A histidine, the only one in its chain, sits on the helical surface of an ANR family transcriptional regulator, among glutamates and a patch of hydrophobic side chains. That surface is the target for a series of variants of a nanobody, a single antibody domain of 120 residues. All structures and effects described here come from computation, and none has been measured in an experiment.

The target sequence is: MNSTTPRTQRRRQPPLEVNQSLIEKLNGFVESARKGEQDADYEYAIRMWRFAIQIVEQLSHREAEKRVPYYLNRIDFCEKMVKRGKRS

The starting nanobody is: EVQLVESGGGLVQPGRSLTLSCAASGFTSYARTMGWYRQAPGKQRELVAAILGTRTDYIDSVRGRFTISRDNAKNSIYLQMNSLRPEDTALYYCARLSLLIDGSYSALYWGQGTQVTVSS

Structure prediction before any mutation:
């Protein structure tokens, strides 16, 4: 049984079609998370950052390594802000 | 291609400590959610601890006694279990997890498990 992967695109391009859909979803969640932070809706922002992490789980490990630390930092910040709000 | 291999289980007396290890291969564990499940006799499997990057999470019954950690150079995660109780007796599984939007976790796959028995 022969399976040949034709090179219809360069090696840098084959993830483009699948990754482009995921990257578009990711960008949407990141934008929503940032807007949540701007609006001080930190519980909403946390959910959007978690969506971003969920999408990153579907990307390569290299892409995940680039993004995960930043998203975690934002979740940590938002959680601290939620705790501060609960004091009032 | 993807493997999780647990080790470090054993029979110990209450109040003692054990360190479980999990060697991961086929992926880089640092940027993925990893964790430890346990399944006690007659019980459902339950998540015990999770790690993603440097962020950790624990169930209440082990908080303060168990510590999950990671060694990136060895692509391994660990569970340090202190002040062990008979209730901690279980088969412990290393798992690759997915972080869900409600903040909970779902297991993608896990290893074969390592037995921890805490008994006099």
């Amino acid at each position: 049984m022969n399976s040949t992967t034709p090179r219809t695109q360069r090696r840098r391009q084959p993830p483009l079609e699948v990754n482009q859909s995921l990257i578009e979803k990711l960008n949407g969640f990141v934008e929503s998370a940032r807007k949540g932070e701007q609006d001080a809706d930190y519980e909403y922002a946390i959910r959007m950052w978690r969506f971003a992490i969920q999408i990153v789980e579907q990307l390569s490990h290299r892409e995940a390594e680039k993004r995960v630390p930043y998203y975690l930092n934002r979740i940590d910040f938002c959680e601290k802000m939620v705790k501060r709000g609960k004091r009032s | 291609e993807v493997q999780l291999v647990e080790s470090g289980g054993g029979l110990v007396q209450p109040g003692r400590s054990l360190t479980l290890s999990c060697a991961a291969s086929g992926f880089t564990s640092y940027a993925r959610t990893m964790g430890w499940y346990r399944q006690a006799p007659g019980k459902q499997r339950e998540l015990v601890a999770a790690i993603l990057g440097t962020r950790t999470d624990y169930i209440d019954s082990v908080r303060g006694r168990f510590t999950i950690s990671r060694d990136n150079a060895k692509n391994s995660i660990y569970l340090q279990m202190n002040s062990l109780r008979p209730e901690d007796t279980a088969l412990y599984y290393c798992a690759r997890l997915s972080l869900l939007i409600d903040g909970s976790y779902s297991a993608l796959y896990w290893g074969q498990g390592t037995q921890v028995t805490v008994s006099s």

Residues are numbered sequentially along each chain, without an antibody numbering scheme. In the starting model, the binder's CDR1 loop lies against that histidine, His61, and nearby target residues including Glu57 and Glu65. From CDR2, Leu52 rests on the target's Ile53, Val68 and Leu72, while Arg55 pairs with its Glu79. CDR3 meets the target around Arg50, Phe51 and Ile53. Each trial makes one change to the parent sequence, meaning the best design up to that point, and is compared with it.

The first trial is Ile101→Tyr in the binder's CDR3, where the isoleucine lies against target Phe51 and hydrogen-bonds through its backbone to target Arg50. The variant is expected to bind about as well as the parent sequence, which stays as it is. Tyrosine preserves both contacts and reaches the target's Arg47, while binder Arg32 adds packing against target Glu57. A backbone hydrogen bond needs no particular side chain, which may explain the tolerance.

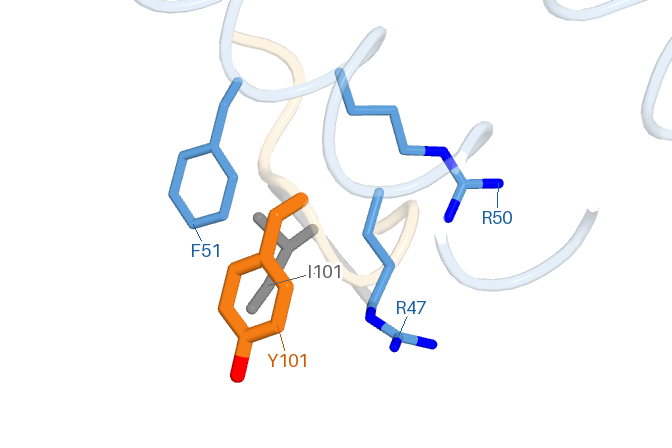
Ile101→Tyr near target Arg47, Arg50 and Phe51, with the old binder overlaid on the new pose; the old side chain is gray, the new one orange and the target's residues blue. Only one of the repeated predictions is pictured each time, with dashes for its possible hydrogen bonds; the discussion ignores those that don't recur across predictions.

Leu97→Phe alters a CDR3 residue that only grazes the target's Glu57. The result is expected to be a weaker binder and is set aside. The model cannot place this variant reliably on the target. So small a contact does not explain the loss, though the rigid ring might disturb the shape of the loop.

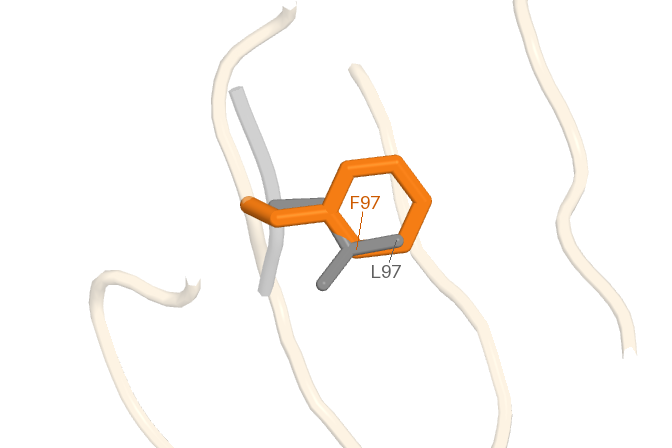
Leu97→Phe, with the variant overlaid on the earlier pose and no target residue near enough to draw.

One position along, Ser98→Arg replaces a binder serine that makes only marginal contact with target Gln54. This variant is expected to be a stronger binder, and Arg98 enters the parent sequence. The arginine itself hardly touches Gln54 either, but binder Leu99 gains a backbone hydrogen bond to that residue, and binder Ile101 now packs against the target's Arg47 and Arg50. The benefit therefore seems indirect, perhaps coming from a better-seated CDR3.

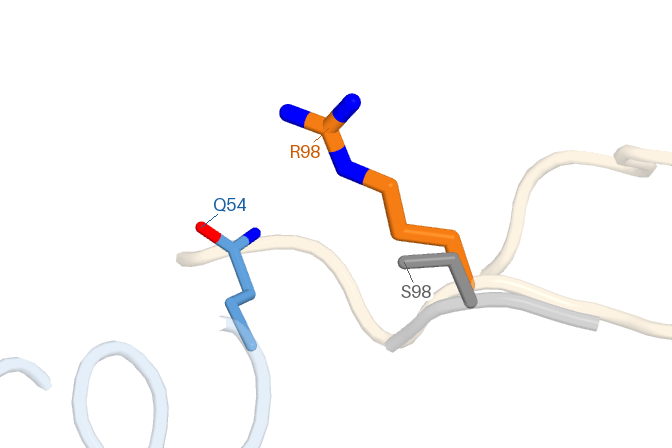
Ser98→Arg beside the target's Gln54.

The next trial, Leu99→Glu, changes the CDR3 leucine that rests on target Ile53 and makes the backbone bond to Gln54. A much weaker binder is expected, so the leucine stays. No dependable bound arrangement emerges. A likely reason is that a carboxylate must shed water to lie against isoleucine, which offers no polar partner in return.

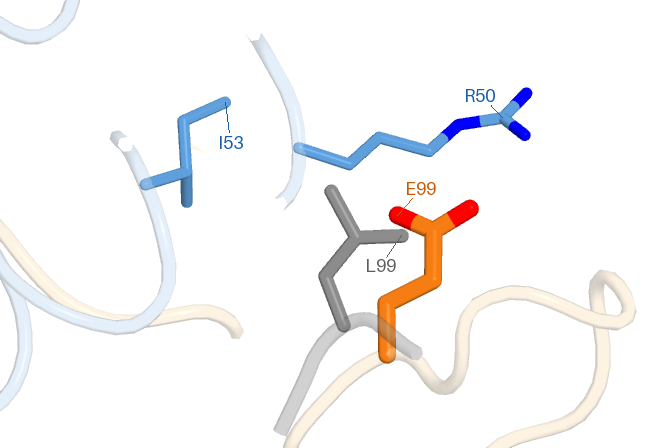
Leu99→Glu, overlaid on the earlier pose, with target Arg50 and Ile53.

In CDR1, Arg32→Tyr replaces a side chain that hydrogen-bonds to the backbone of the target's Val56 and Leu59. With tyrosine, the nanobody is expected to be a far weaker binder, and the change is dropped. Its position on the target is uncertain, so the explanation must come from the parent. Arginine's flexible arm ends in a group that can donate hydrogen bonds to several backbone carbonyls at once, an arrangement that a tyrosine hydroxyl probably cannot reproduce.

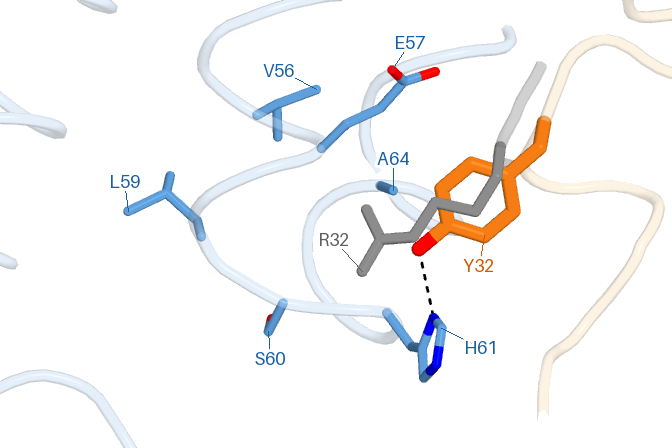
Arg32→Tyr among target Val56, Glu57, Leu59, Ser60, His61 and Ala64.

Arg96→His acts at the base of CDR3, where the arginine forms a salt bridge with target Glu57 and also hydrogen-bonds to its backbone. This design is expected to be a much weaker binder than the parent sequence, which keeps Arg96. The modelled complex is too uncertain to show new contacts. Histidine is shorter and mostly uncharged at neutral pH, so it plausibly lacks both the reach and the charge to pair with the glutamate.

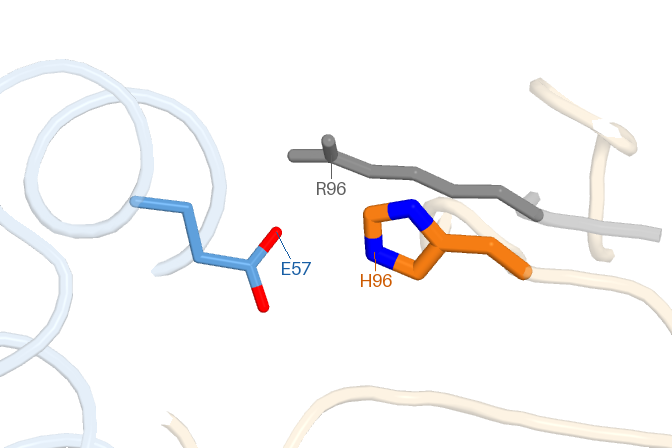
Arg96→His next to the target's Glu57.

Tyr30→Gln exchanges a CDR1 ring that leans on target His61 and Glu65 for a flexible amide. Here the expectation is a stronger binder, and Gln30 joins Arg98 in the parent sequence. Glutamine still packs against both residues, and its backbone gains a hydrogen bond to His61. The slimmer side chain may let the loop's main chain settle closer to the histidine.

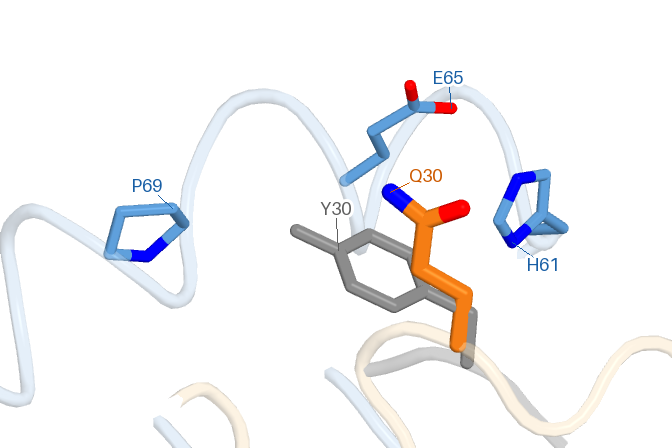
Tyr30→Gln with target His61, Glu65 and Pro69.

Leu99→Asp returns to the CDR3 leucine, which now touches the target's Arg50 as well as Ile53 and retains its backbone bond to Gln54. The variant is expected to be a far weaker binder and is not kept. It has no trustworthy placement on the target. Both acidic replacements fare badly despite the nearby positive charge of Arg50, suggesting that nonpolar packing matters more here than a possible salt bridge.

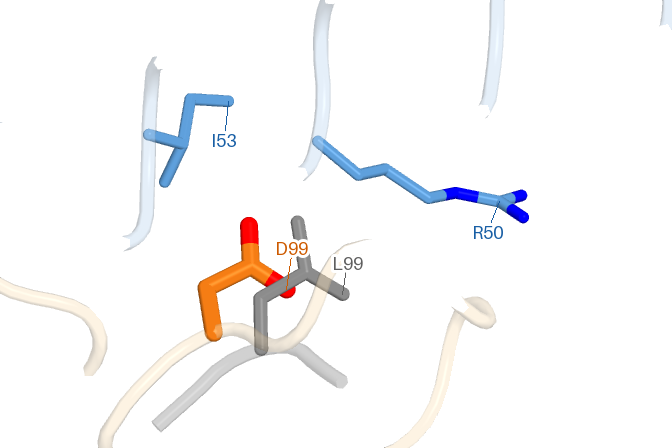
Leu99→Asp, superimposed on the earlier pose, beside target Arg50 and Ile53.

In CDR2, Arg55→Thr shortens a residue that lies along target Leu72 and forms a salt bridge with target Glu79. Threonine is expected to make the nanobody a much weaker binder, leaving the parent sequence unchanged. No clear binding geometry is found. Arginine offers a hydrocarbon stem for the leucine and a charged tip for the glutamate, and a short, neutral residue probably serves neither well.

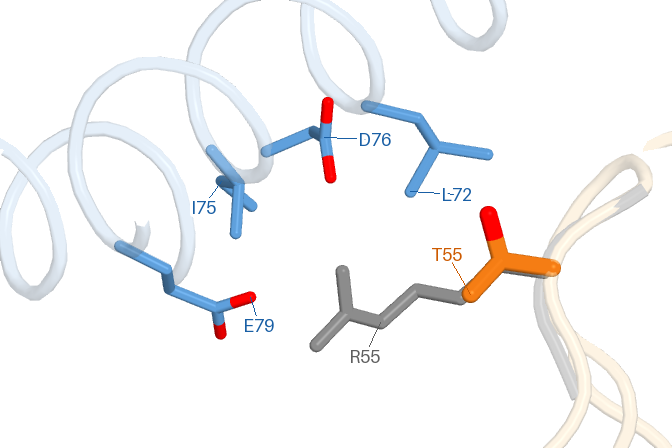
Arg55→Thr, overlaid on the earlier pose, with target Leu72, Ile75, Asp76 and Glu79.

Ala31→Leu enlarges a CDR1 side chain that sits against the target's Ala64 and Val68. The outcome is expected to be a far weaker binder, and alanine is retained. The variant's contacts cannot be read with any confidence. Leucine suits these nonpolar neighbours chemically, so size is the likely problem: a space that fits a methyl group may have no room for more.

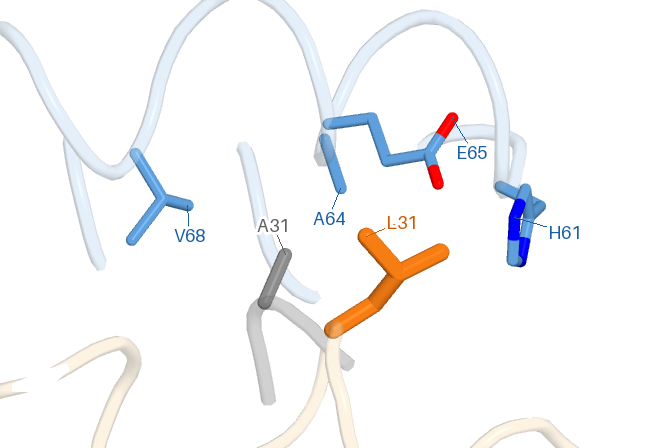
Ala31→Leu among target His61, Ala64, Glu65 and Val68.

With Arg32→Trp, an indole takes the place of the CDR1 arginine that bonds to the main chain of target Val56 and Leu59. A much weaker binder is expected, and Arg32 remains. As with tyrosine, the model gives no reliable complex. Tryptophan can donate a hydrogen bond, but its donor is fixed in a bulky ring, and neither aromatic residue seems able to approach the target's carbonyls as arginine does.

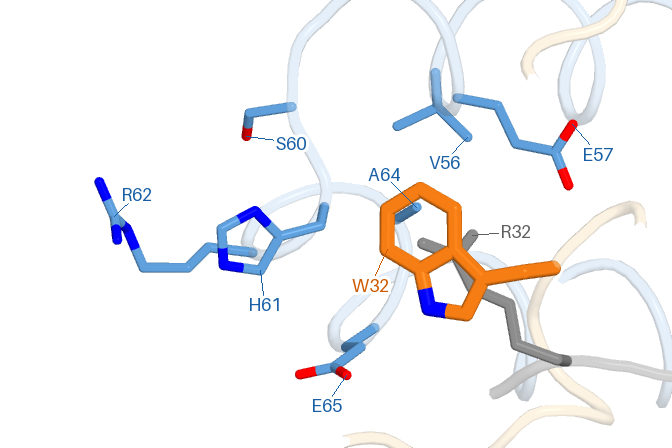
Arg32→Trp with target Val56, Glu57, Ser60, His61, Arg62, Ala64 and Glu65.

Ile101→Pro changes a CDR3 residue that by now lies against target Arg47, Arg50, Phe51 and Gln54, with its backbone bonded to Arg50. The proline variant is expected to be a comparable binder, so the parent sequence keeps isoleucine. Proline holds on to the backbone bond and the Phe51 contact but gives up the other packing. At target Gln54, binder Arg98 gains a contact while binder Leu99 loses its hydrogen bond. Isoleucine, tyrosine and proline all preserve the Arg50 bond and touch Phe51, which may be most of what this position needs to do.

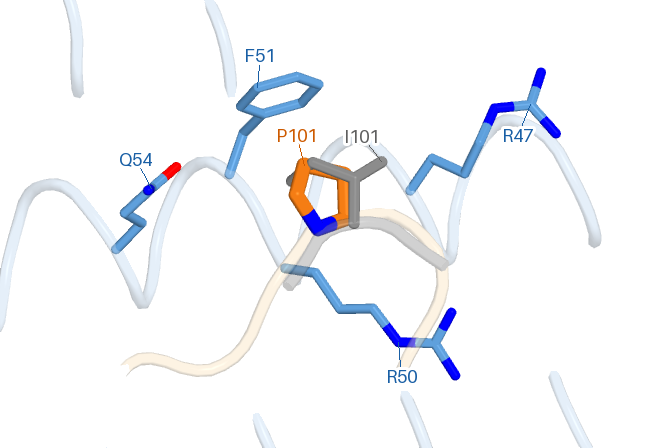
Ile101→Pro near target Arg47, Arg50, Phe51 and Gln54.

Thr33→His concerns a CDR1 residue whose backbone hydrogen-bonds to the target's Glu57. This variant is expected to be a far weaker binder and is discarded. How it would sit on the target is unresolved. Histidine could in principle make the same backbone bond, so that contact alone does not account for the result, but the larger ring may crowd the region around Glu57.

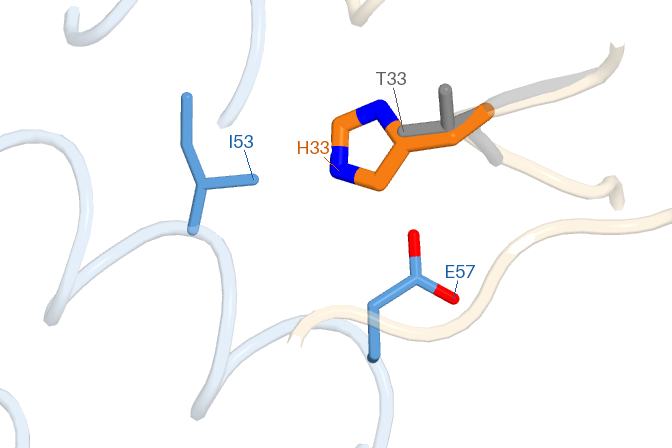
Thr33→His, superimposed on the earlier pose, with target Ile53 and Glu57.

Arg55→Asp reverses the charge of the CDR2 residue that contacts target Leu72 and Glu79. The expectation is a much weaker binder, and the change is not carried forward. Although no credible pose is available, aspartate would remove the salt bridge and bring a negative charge toward the target's Asp76 and Glu79. Repulsion may contribute, but neutral threonine also fares badly, so losing the arginine appears to be enough.

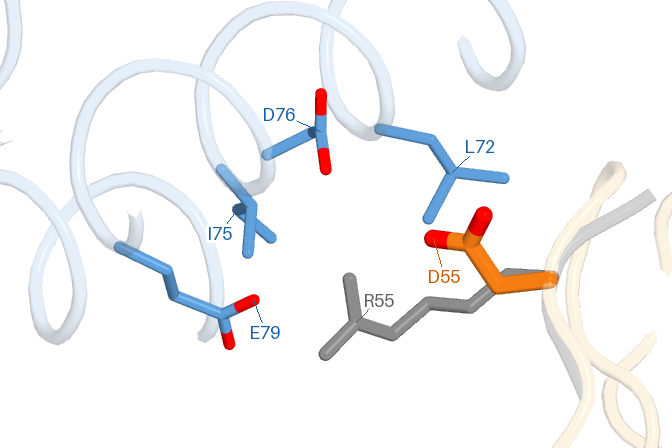
Arg55→Asp, overlaid on the earlier pose, near target Leu72, Ile75, Asp76 and Glu79.

At the same binder position, Arg55→Ser puts a small hydroxyl side chain where the arginine spans Leu72 and Glu79. It too is expected to be a far weaker binder, and Arg55 stays. The complex is again poorly defined. Serine has neither threonine's branching nor aspartate's charge, which points to the missing length and positive charge as the shared cause.

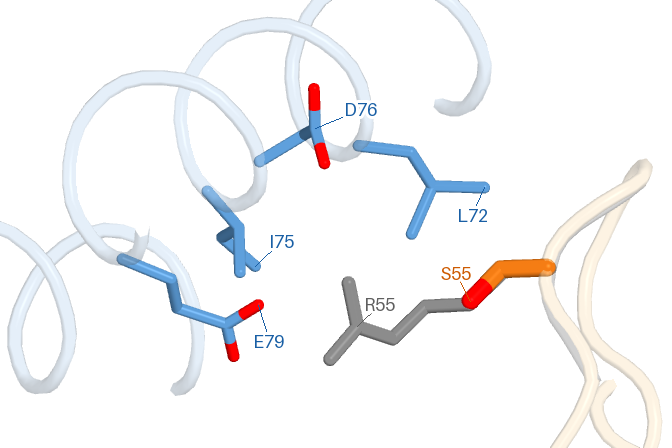
Arg55→Ser, placed on the earlier pose, with target Leu72, Ile75, Asp76 and Glu79.

Thr28→Ile makes a CDR1 residue that rests on target His61 more hydrophobic while keeping its branched shape. The nanobody is now expected to be a much stronger binder, and Ile28 is added to the parent sequence. Isoleucine itself only brushes His61. Its neighbours in the binder, Phe27 and Ser29, come to pack against the histidine, and Ser29 gains a hydrogen bond to target Glu65, while binder Thr33 loses its backbone bond to Glu57. The gain probably reflects a repositioning of CDR1 around His61 more than any contact made by the new side chain.

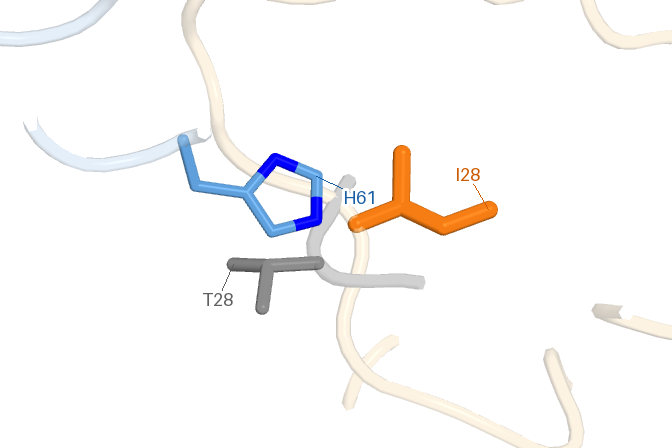
Thr28→Ile beside the target's His61.

Arg55→Tyr brings a long aromatic side chain into CDR2, where the arginine now forms salt bridges with both Asp76 and Glu79 of the target and still lies on Leu72. This variant is expected to be a far weaker binder, so the parent sequence stands. Tyrosine keeps the Leu72 contact but cannot replace the salt bridges. Elsewhere, binder Arg32 gains a salt bridge to target Glu57, and binder Ile101 loses its packing against target Arg47, Arg50 and Gln54. Touching Leu72 is apparently not enough, and the loss of positive charge is what all the replacements at position 55 share.

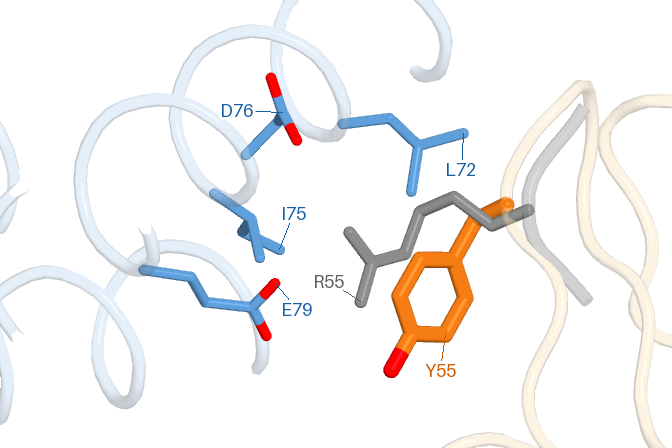
Arg55→Tyr with target Leu72, Ile75, Asp76 and Glu79.

The best design of the series carries Thr28→Ile, Tyr30→Gln and Ser98→Arg. It is expected to be a much stronger binder than the starting nanobody, and its interface is predicted with confidence.

Its sequence is: EVQLVESGGGLVQPGRSLTLSCAASGFISQARTMGWYRQAPGKQRELVAAILGTRTDYIDSVRGRFTISRDNAKNSIYLQMNSLRPEDTALYYCARLRLLIDGSYSALYWGQGTQVTVSS

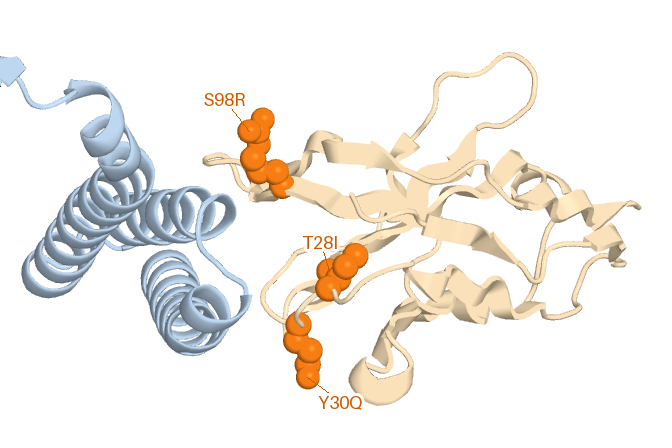
The whole final complex, with the target in pale blue, the binder in pale orange and the side chains that differ from the start as orange spheres.

Against this target, the predictions favor a binder with arginines at positions 32, 55 and 96. Arg32 hydrogen-bonds to the target's backbone at Val56, Leu59 and Ser60 and also engages His61, Arg55 pairs with Asp76 and Glu79, and Arg96 pairs with Glu57. Nonpolar residues supply the packing: a small Ala31 against the target's Ala64 and Val68, Leu99 against Ile53 and Arg50, and Leu52, which no trial varies, against Ile53, Val68 and Leu72. Binder position 101 is more forgiving, accepting isoleucine, tyrosine or proline beside target Phe51.

The predictions also favor Ile28, Gln30 and Arg98 in the binder, apparently for how they seat the loops, with Phe27 and Ser29 gathered around target His61 and CDR3 laid along Arg47 to Gln54. They argue against aromatic residues at 32, histidine at 96, neutral or acidic residues at 55 and acidic residues at 99, and against added bulk such as leucine at 31, histidine at 33 or phenylalanine at 97.